Scientist: How does a nanobody grip a site that mixes hydrophobic helical surface, exposed loop backbone and charged side chains? That is the problem posed by the RGS domain of human mitochondrial A-kinase anchor protein 10.

The target is: YLADILFCESALFYFSEYMEKEDAVNILQFWLAADNFQSQLAAKKGQYDGQEAQNDAMILYDKYFSLQATHPLGFDDVVRLEIESNICREGGPLPNCFTTPLRQAWTTMEKVFLPGFLSSNLYYKYL

The starting nanobody is: EVQLVESGGGLVQPGGSLRLSCAASGFISSLKIMGWFRQAPGQEREFVALIYLSPGYTDYSDSARGRFTISRDNAKNTVYLQMNSLKPEDTGVYFCAAKRGYIGFSAGTVDYWGQGTQVTVSS

Here is the predicted structure of the unmutated complex.
């Protein structure tokens, strides 16, 4: 299961190497960064600086979502506008602001890349 | 800049076969997904088939599954659509499509389109 890989440090190391080999590591890096952002905000239980959270979320937005993104992943305009709205809300982003693209990235990794990893020599090295 | 050039369209009888080709040129190292859409007169472009250029994962529309096969020739940067058991409902303009990102493959997220090649299935 993809969860067993992404939440296990040793398995994640080999999956990351596989994703680099497939020229697709950017989707994994996005998922890790966005999931970490959401987890850290959720751990603060609403007690965080909204402007600081917005600034941190804008780093991810500029990297993966903007029309000028340096690491575009192919998100639809509807998703990009949703993320803009979530980041720019009054009071700053909530801990769920990246949920839609996180789910899309998860589904893509699970459907397209995971089967190849599980049959790869890299996976056998992990076992 | 990426250019996509289709070929292989034509007139065929029901039950017949055609093979479409799409040659990609330009900055093709950025491409992640290639595939085919088709458009009948008065209709929106509909998804037919896709291939992830790495690792080679393929997917099909329900109407294409079992009759059409998408494949790739890495040496020529060319994607093919083998269409078998053709039906009049398959008539339309077939467009090659390419995308630089990994997420989704809908008409709204395609980055590059070819000019289209006509496929006509009639007796």
């Amino acid at each position: 299961y993809l969860a067993d890989i992404l939440f296990c440090e040793s398995a994640l190391f080999y999956f990351s190497e596989y994703m680099e080999k497939e020229d697709a590591v950017n989707i994994l890096q996005f998922w890790l960064a966005a999931d970490n952002f959401q987890s850290q905000l959720a751990a603060k239980k609403g007690q965080y600086d909204g402007q600081e959270a917005q600034n941190d979320a804008m780093i991810l937005y500029d990297k993966y979502f903007s029309l000028q993104a340096t690491h575009p992943l192919g998100f639809d305009d509807v998703v990009r506008l949703e993320i803009e709205s979530n980041i720019c809300r009054e009071g700053g982003p909530l801990p769920n602001c990246f949920t839609t693209p996180l789910r899309q990235a998860w589904t893509t990794m699970e459907k397209v890349f995971l089967p190849g990893f599980l049959s790869s020599n890299l996976y056998y090295k992990y076992l | 800049e990426v250019q996509l050039v289709e070929s292989g369209g034509g007139l065929v009888q029901p039950g017949g076969s055609l093979r479409l080709s799409c040659a990609a040129s330009g900055f093709i190292s950025s491409l992640k997904i290639m595939g085919w859409f088709r458009q009948a007169p008065g209709q929106e472009r509909e998804f037919v088939a896709l291939i992830y250029l790495s690792p080679g994962y393929t997917d099909y529309s329900d109407s294409a599954r079992g009759r059409f096969t998408i494949s790739r020739d890495n040496a020529k940067n060319t994607v093919y659509l083998q269409m078998n058991s053709l039906k009049p409902e398959d008539t339309g303009v077939y467009f090659c499509a390419a995308k630089r990102g990994y997420i989704g493959f809908s008409a709204g997220t395609v980055d590059y389109w070819g000019q289209g090649t006509q496929v006509t299935v009639s007796s």

Colleague: Greasy groups need burying without leaving polar ones unpaired. All structures and binding outcomes here are computed, not measured. Numbering runs sequentially along each chain, without an antibody scheme.

Scientist: Take I33A/K99A/I103N. I33 has no steady contact. In CDR3, K99 hydrogen-bonds to target G74's backbone, while I103 lies against target I27, L73, F75 and Q104 and pairs backbones with L73.

Colleague: Predicted affinity is far lower, and no reliable pose emerges. Losing the CDR3 contacts is a plausible cause, though the substitutions cannot be separated.

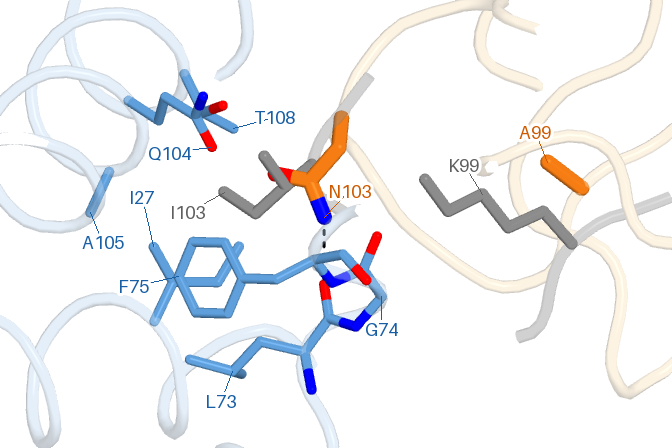
I103N and K99A near target I27, L73, G74 and F75, with old side chains gray, new ones orange and target residues blue. Throughout, dashed lines are the polar contacts of just the one model drawn; the text follows the consensus of the predictions, so the two can differ.

Scientist: What about Y57M/I103Y? Besides that isoleucine, it replaces a CDR2 tyrosine resting on target K111 and V112.

Colleague: It is expected to be a much weaker binder. M57 loses target K111, Y103 trades target I27 for A105, and binder K99 leaves target G74. The ring may fit poorly where isoleucine sits.

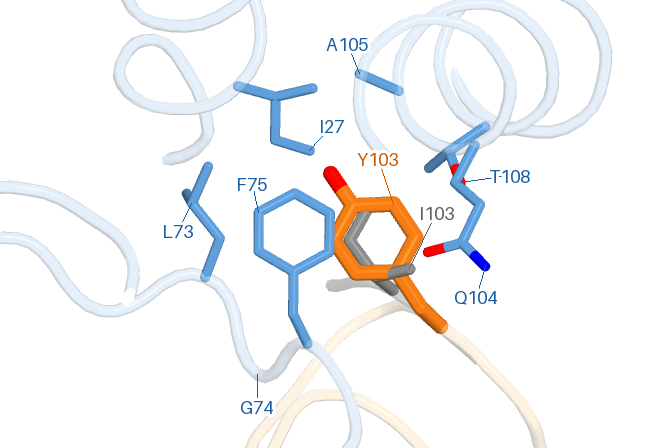
I103Y beside target I27, L73, F75 and A105.

Scientist: And P55M/Y102W? P55 touches target V112 and F113. Y102 meets target A24, I27, L73 and F113, and hydrogen-bonds to the D23 and L73 backbones.

Colleague: That is predicted to be deleterious. M55 keeps proline's partners, but W102 loses the D23 bond and L73 packing, and binder K32 and S54 lose polar contacts. Tryptophan may be too bulky.

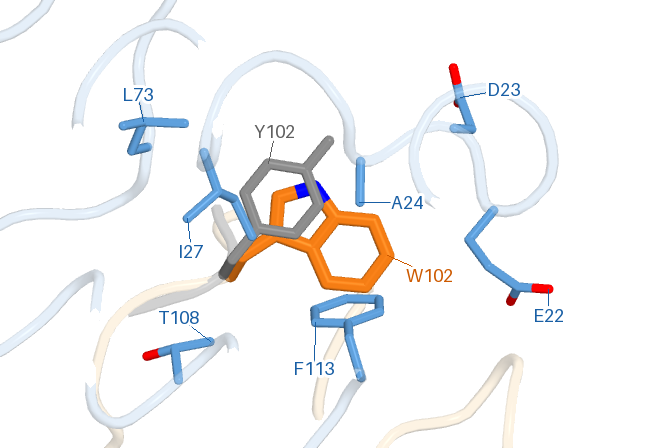
Y102W near target D23, A24, I27 and F113.

Scientist: Next is S54K/G108D. S54 in CDR2 hydrogen-bonds to target E22, and G108 in CDR3 grazes target D76.

Colleague: Predicted affinity is slightly higher, so this becomes the baseline. K54 rests against E22, while D108 has no steady partner. Lysine plausibly complements the acidic target pair E22 and D23.

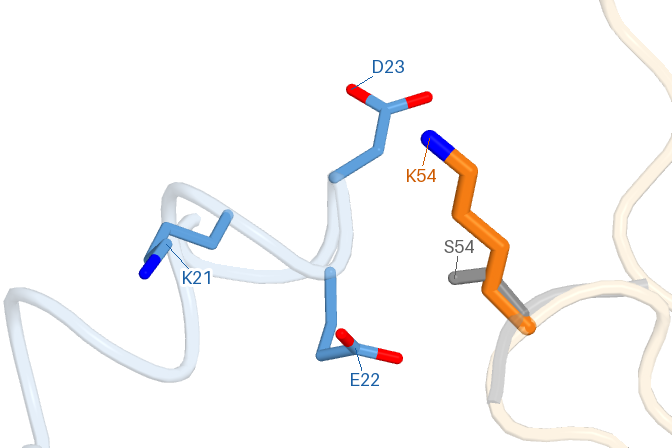
S54K beside target K21, E22 and D23.

Scientist: From there, what does D59K/I103N do? D59 has no regular partner, while I103 occupies the hydrophobic patch around target L73.

Colleague: The design is predicted to bind far more weakly, with no dependable pose. I103N recurs, suggesting that a polar amide suits this patch poorly.

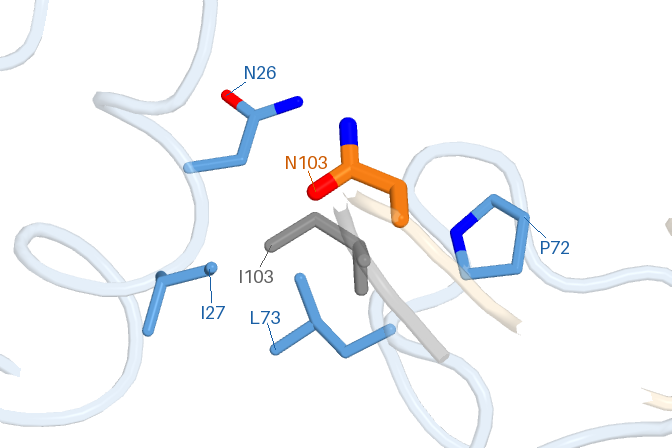
I103N near target N26, I27, P72 and L73, with the old binder overlaid on the new pose.

Scientist: How about Y102L/T109V? Y102 touches target A24, I27 and L73 and bonds to D23's backbone, and T109 leans on target D76.

Colleague: This is expected to be a stronger binder, and both substitutions carry forward. L102 gives up the D23 bond but contacts target A24, I27 and F113, still pairing backbones with L73. V109 stays on D76, and binder I103 gains target A105. A compact aliphatic side chain may fit better at 102.

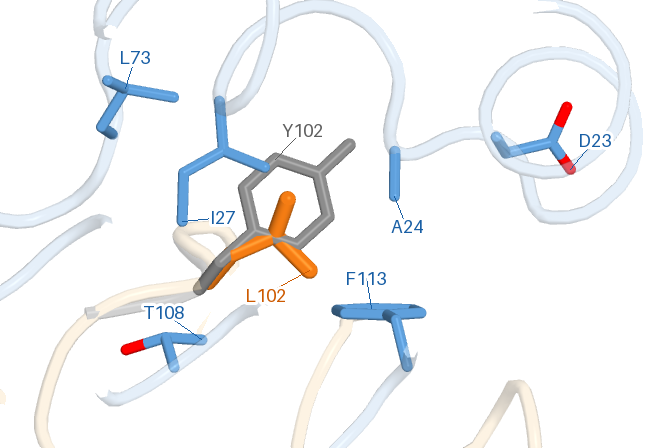
Y102L among target A24, I27, L73 and F113.

Scientist: Then P55Q/L102Y/D108S? P55 sits on target V112 and F113, L102 has those contacts you describe, and D108 has no steady one.

Colleague: Predicted affinity is lower. Q55 adds a hydrogen bond to target E22. Y102 regains target D23 but loses F113, and binder I103 slips off target I27, so tyrosine may disturb its neighbour's packing.

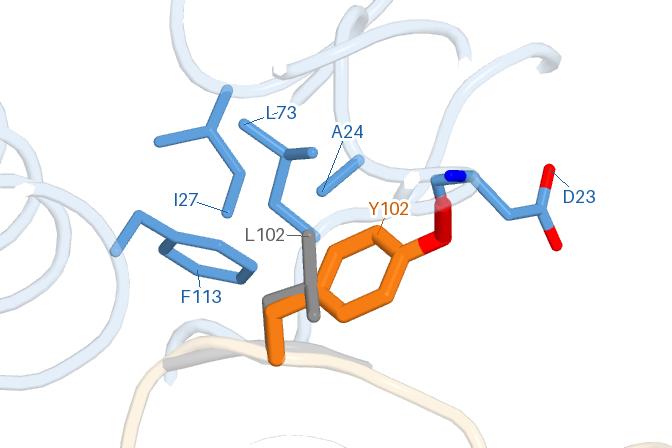
L102Y near target D23, I27 and F113.

Scientist: Consider G101Q/I103Y/V109H. G101 skims target L73 and G74, I103 fills the patch from target I27 to A105, and V109 touches target D76.

Colleague: It is predicted to be strongly deleterious. Q101 reaches target P72, while Y103 and H109 bond to the backbones of target A105 and D77. Yet binder K99 loses target G74, as with the earlier I103Y, and binder L102 loses target F113. Added bulk may displace the loop.

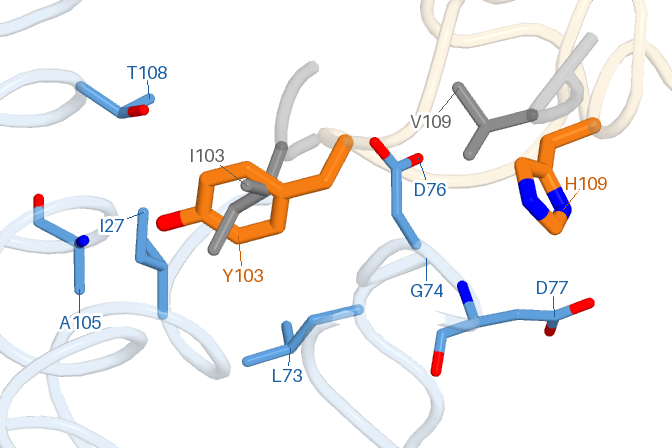
I103Y and V109H near target L73, D76, D77 and A105.

Scientist: What of P55T/L102Y/V109T? P55 covers target V112 and F113, L102 target A24, I27 and F113, and V109 target D76.

Colleague: That design is predicted to bind more weakly. Both threonines keep the old partners, but Y102 again lacks F113 and binder I103 again loses I27. The repetition points toward tyrosine as the cause.

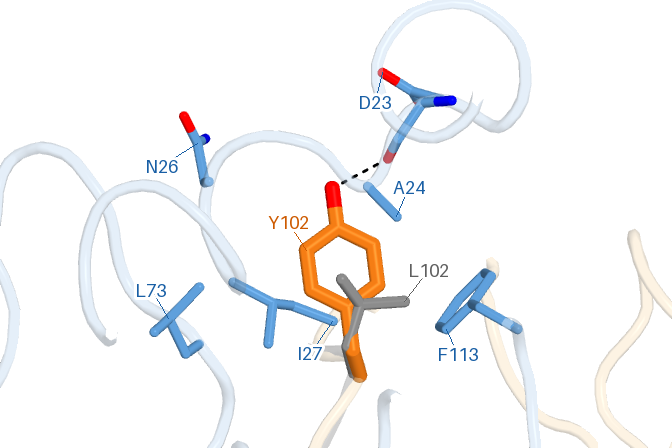
L102Y beside target D23, A24, I27 and L73.

Scientist: And K54S/L102N? Alongside the same leucine, it replaces a lysine now touching target E22 and salt-bridging D23.

Colleague: Predicted affinity is lower. S54 hydrogen-bonds to E22, while N102 keeps target I27 and the backbone pairing but loses A24 and F113. Reduced hydrophobic contact and the missing charge could both matter.

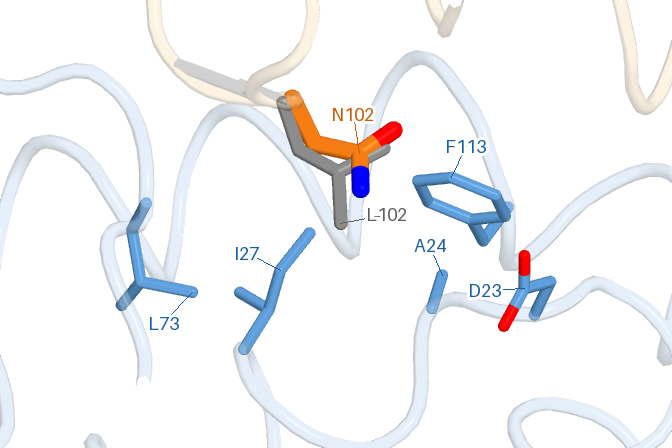
L102N near target A24, I27 and F113.

Scientist: The next step is Y52F/K54Y. Y52 in CDR2 lies against target V112, and K54 engages the acidic pair.

Colleague: This is expected to be a weaker binder. F52 keeps V112 and adds target T108, but Y54 only brushes target E22 and F113. Losing lysine's salt bridge seems the likelier cost.

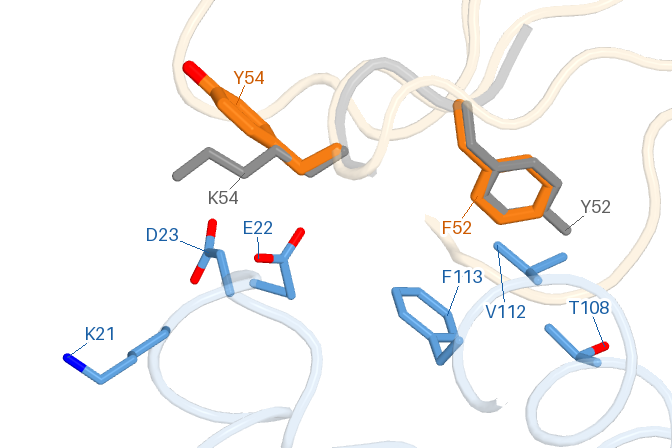
Y52F and K54Y near target E22, D23, T108 and V112.

Scientist: What happens with K99Q/D108N? K99 bonds to target G74's backbone, and D108 lacks a steady partner.

Colleague: The pair is predicted to be deleterious. Q99 makes no lasting contact, and N108 just grazes target D76. Lysine's reach and charged amine probably suit that backbone carbonyl.

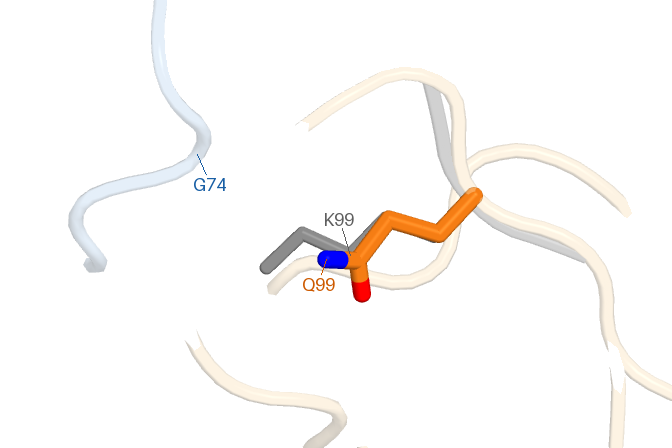
K99Q beside target G74.

Scientist: How does P55Q/G101L/V109T fare? P55 contacts target V112 and F113, G101 skims target L73 and G74, and V109 meets target D76.

Colleague: It is predicted to bind more tightly and becomes the baseline. Q55 keeps proline's partners and hydrogen-bonds to target E22, L101 covers target P72, L73 and G74, and T109 stays on D76. Binder K54 shifts to target K21 and E22, while binder K32 salt-bridges target D23. Added loop packing and the new bond are both plausible contributors.

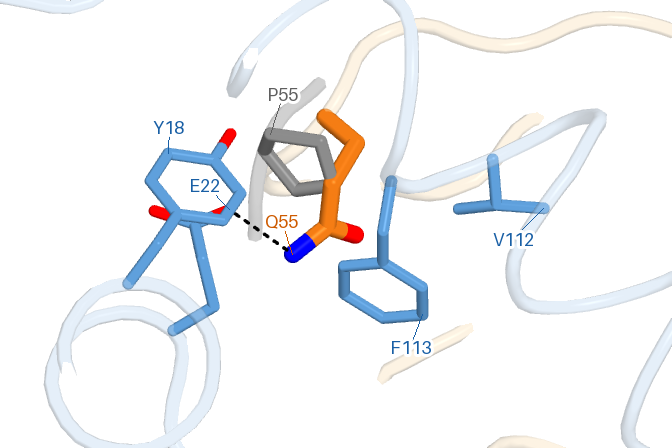
P55Q among target Y18, E22, V112 and F113.

Scientist: Now Y52L/K54Y? Y52 touches target V112, while K54 salt-bridges target E22 and bonds to K21's backbone.

Colleague: Predicted affinity is much lower, without a trustworthy pose. The drop exceeds that of Y52F/K54Y, hinting that a ring at 52 matters, although the baselines differ.

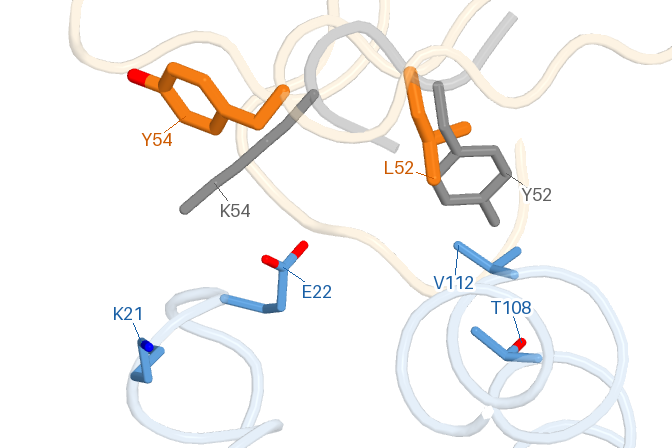
Y52L and K54Y near target K21, E22 and V112.

Scientist: What about Y57L/L101S? Y57 rests on target K111 and V112, and L101 on target P72 through G74.

Colleague: It is predicted to bind far more weakly. L57 retains both partners, but S101 hardly reaches the loop, and binder K99 stops packing against target G74. Uncovering the loop is a likely cost, and losing the ring may add to it.

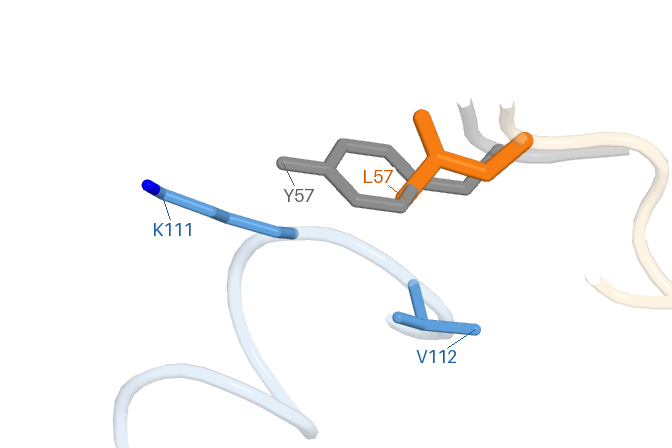
Y57L beside target K111 and V112.

Scientist: And Y57D/K99L, replacing that same tyrosine and the lysine bonded to target G74?

Colleague: This is expected to be a far weaker binder, with no reliable placement. Aspartate probably suits target V112 poorly, and leucine's side chain cannot donate a hydrogen bond.

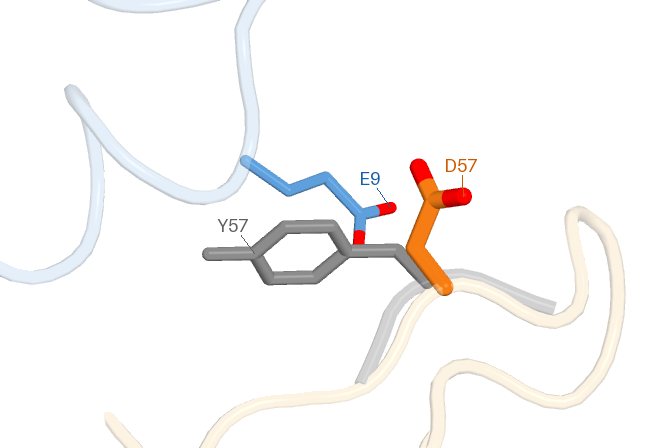
Y57D near target E9, with the old binder overlaid on the new pose.

Scientist: Take K54Y/I103N. K54 holds target K21 and E22, and I103 contacts target I27, L73, F75, A105 and T108.

Colleague: It is predicted to be strongly deleterious. As in every step containing I103N, the pose is uncertain, consistent with isoleucine serving as a hydrophobic anchor.

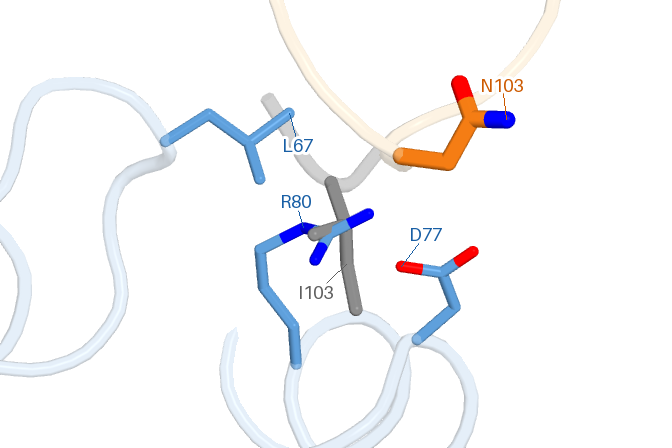
I103N near target L67, D77 and R80, with the old binder overlaid on the new pose.

Scientist: What does K54S/L101G do? It restores starting residues where lysine meets target K21 and E22 and leucine covers target P72 through G74.

Colleague: Predicted affinity is lower. S54 has no steady contact and G101 only skims the loop. Binder S106 and T109 gain hydrogen bonds to target D76, apparently too little to compensate.

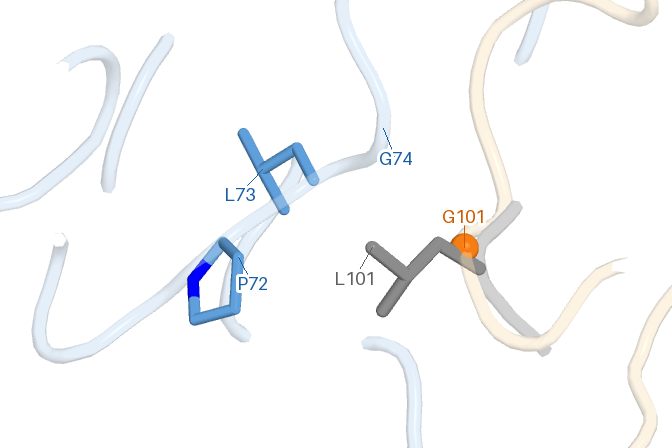
L101G beside target P72, L73 and G74.

Scientist: Which design comes out best overall?

Colleague: The baseline carrying S54K/P55Q/G101L/Y102L/G108D. Its predicted affinity is far higher than the starting nanobody's, and its interface is modelled with confidence.

Its sequence is: EVQLVESGGGLVQPGGSLRLSCAASGFISSLKIMGWFRQAPGQEREFVALIYLKQGYTDYSDSARGRFTISRDNAKNTVYLQMNSLKPEDTGVYFCAAKRLLIGFSADTVDYWGQGTQVTVSS

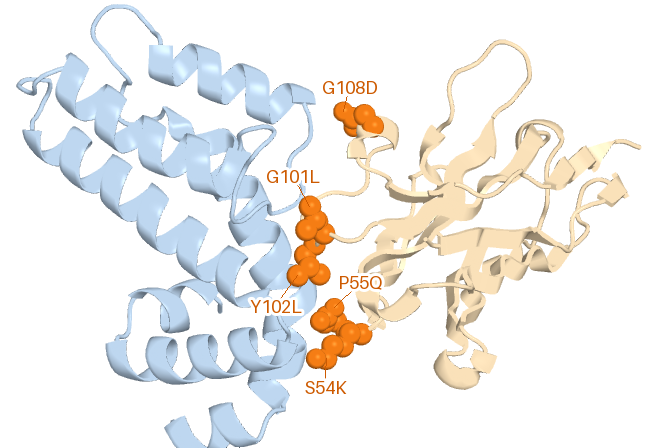
The final complex, with the target pale blue, the binder pale orange and side chains differing from the start as orange spheres.

Scientist: So what does this target want from a binder?

Colleague: Because substitutions come in groups, individual roles are inferences. The predictions favor an aliphatic CDR3 stretch: L101 over target P72 through G74, L102 against target A24, I27 and F113, and I103 against target I27, L73 and F75. The backbones at 102 and 103 pair with target L73, and binder K99 bonds to target G74.

Around that core, they favor binder K32 and K54 facing target D23 and E22, aromatic binder residues at 52 and 57 over target V112, and binder Q55 reaching target E22. Binder position 109 accepts threonine or valine. Binder D108 has no demonstrated benefit and sits near the like charges of target D76 and D77.

They disfavor asparagine or aromatic rings at binder 102 and 103, small residues at 101, and replacing the lysines at 54 and 99. Extra hydrogen bonds do not appear to make up for disturbed hydrophobic packing.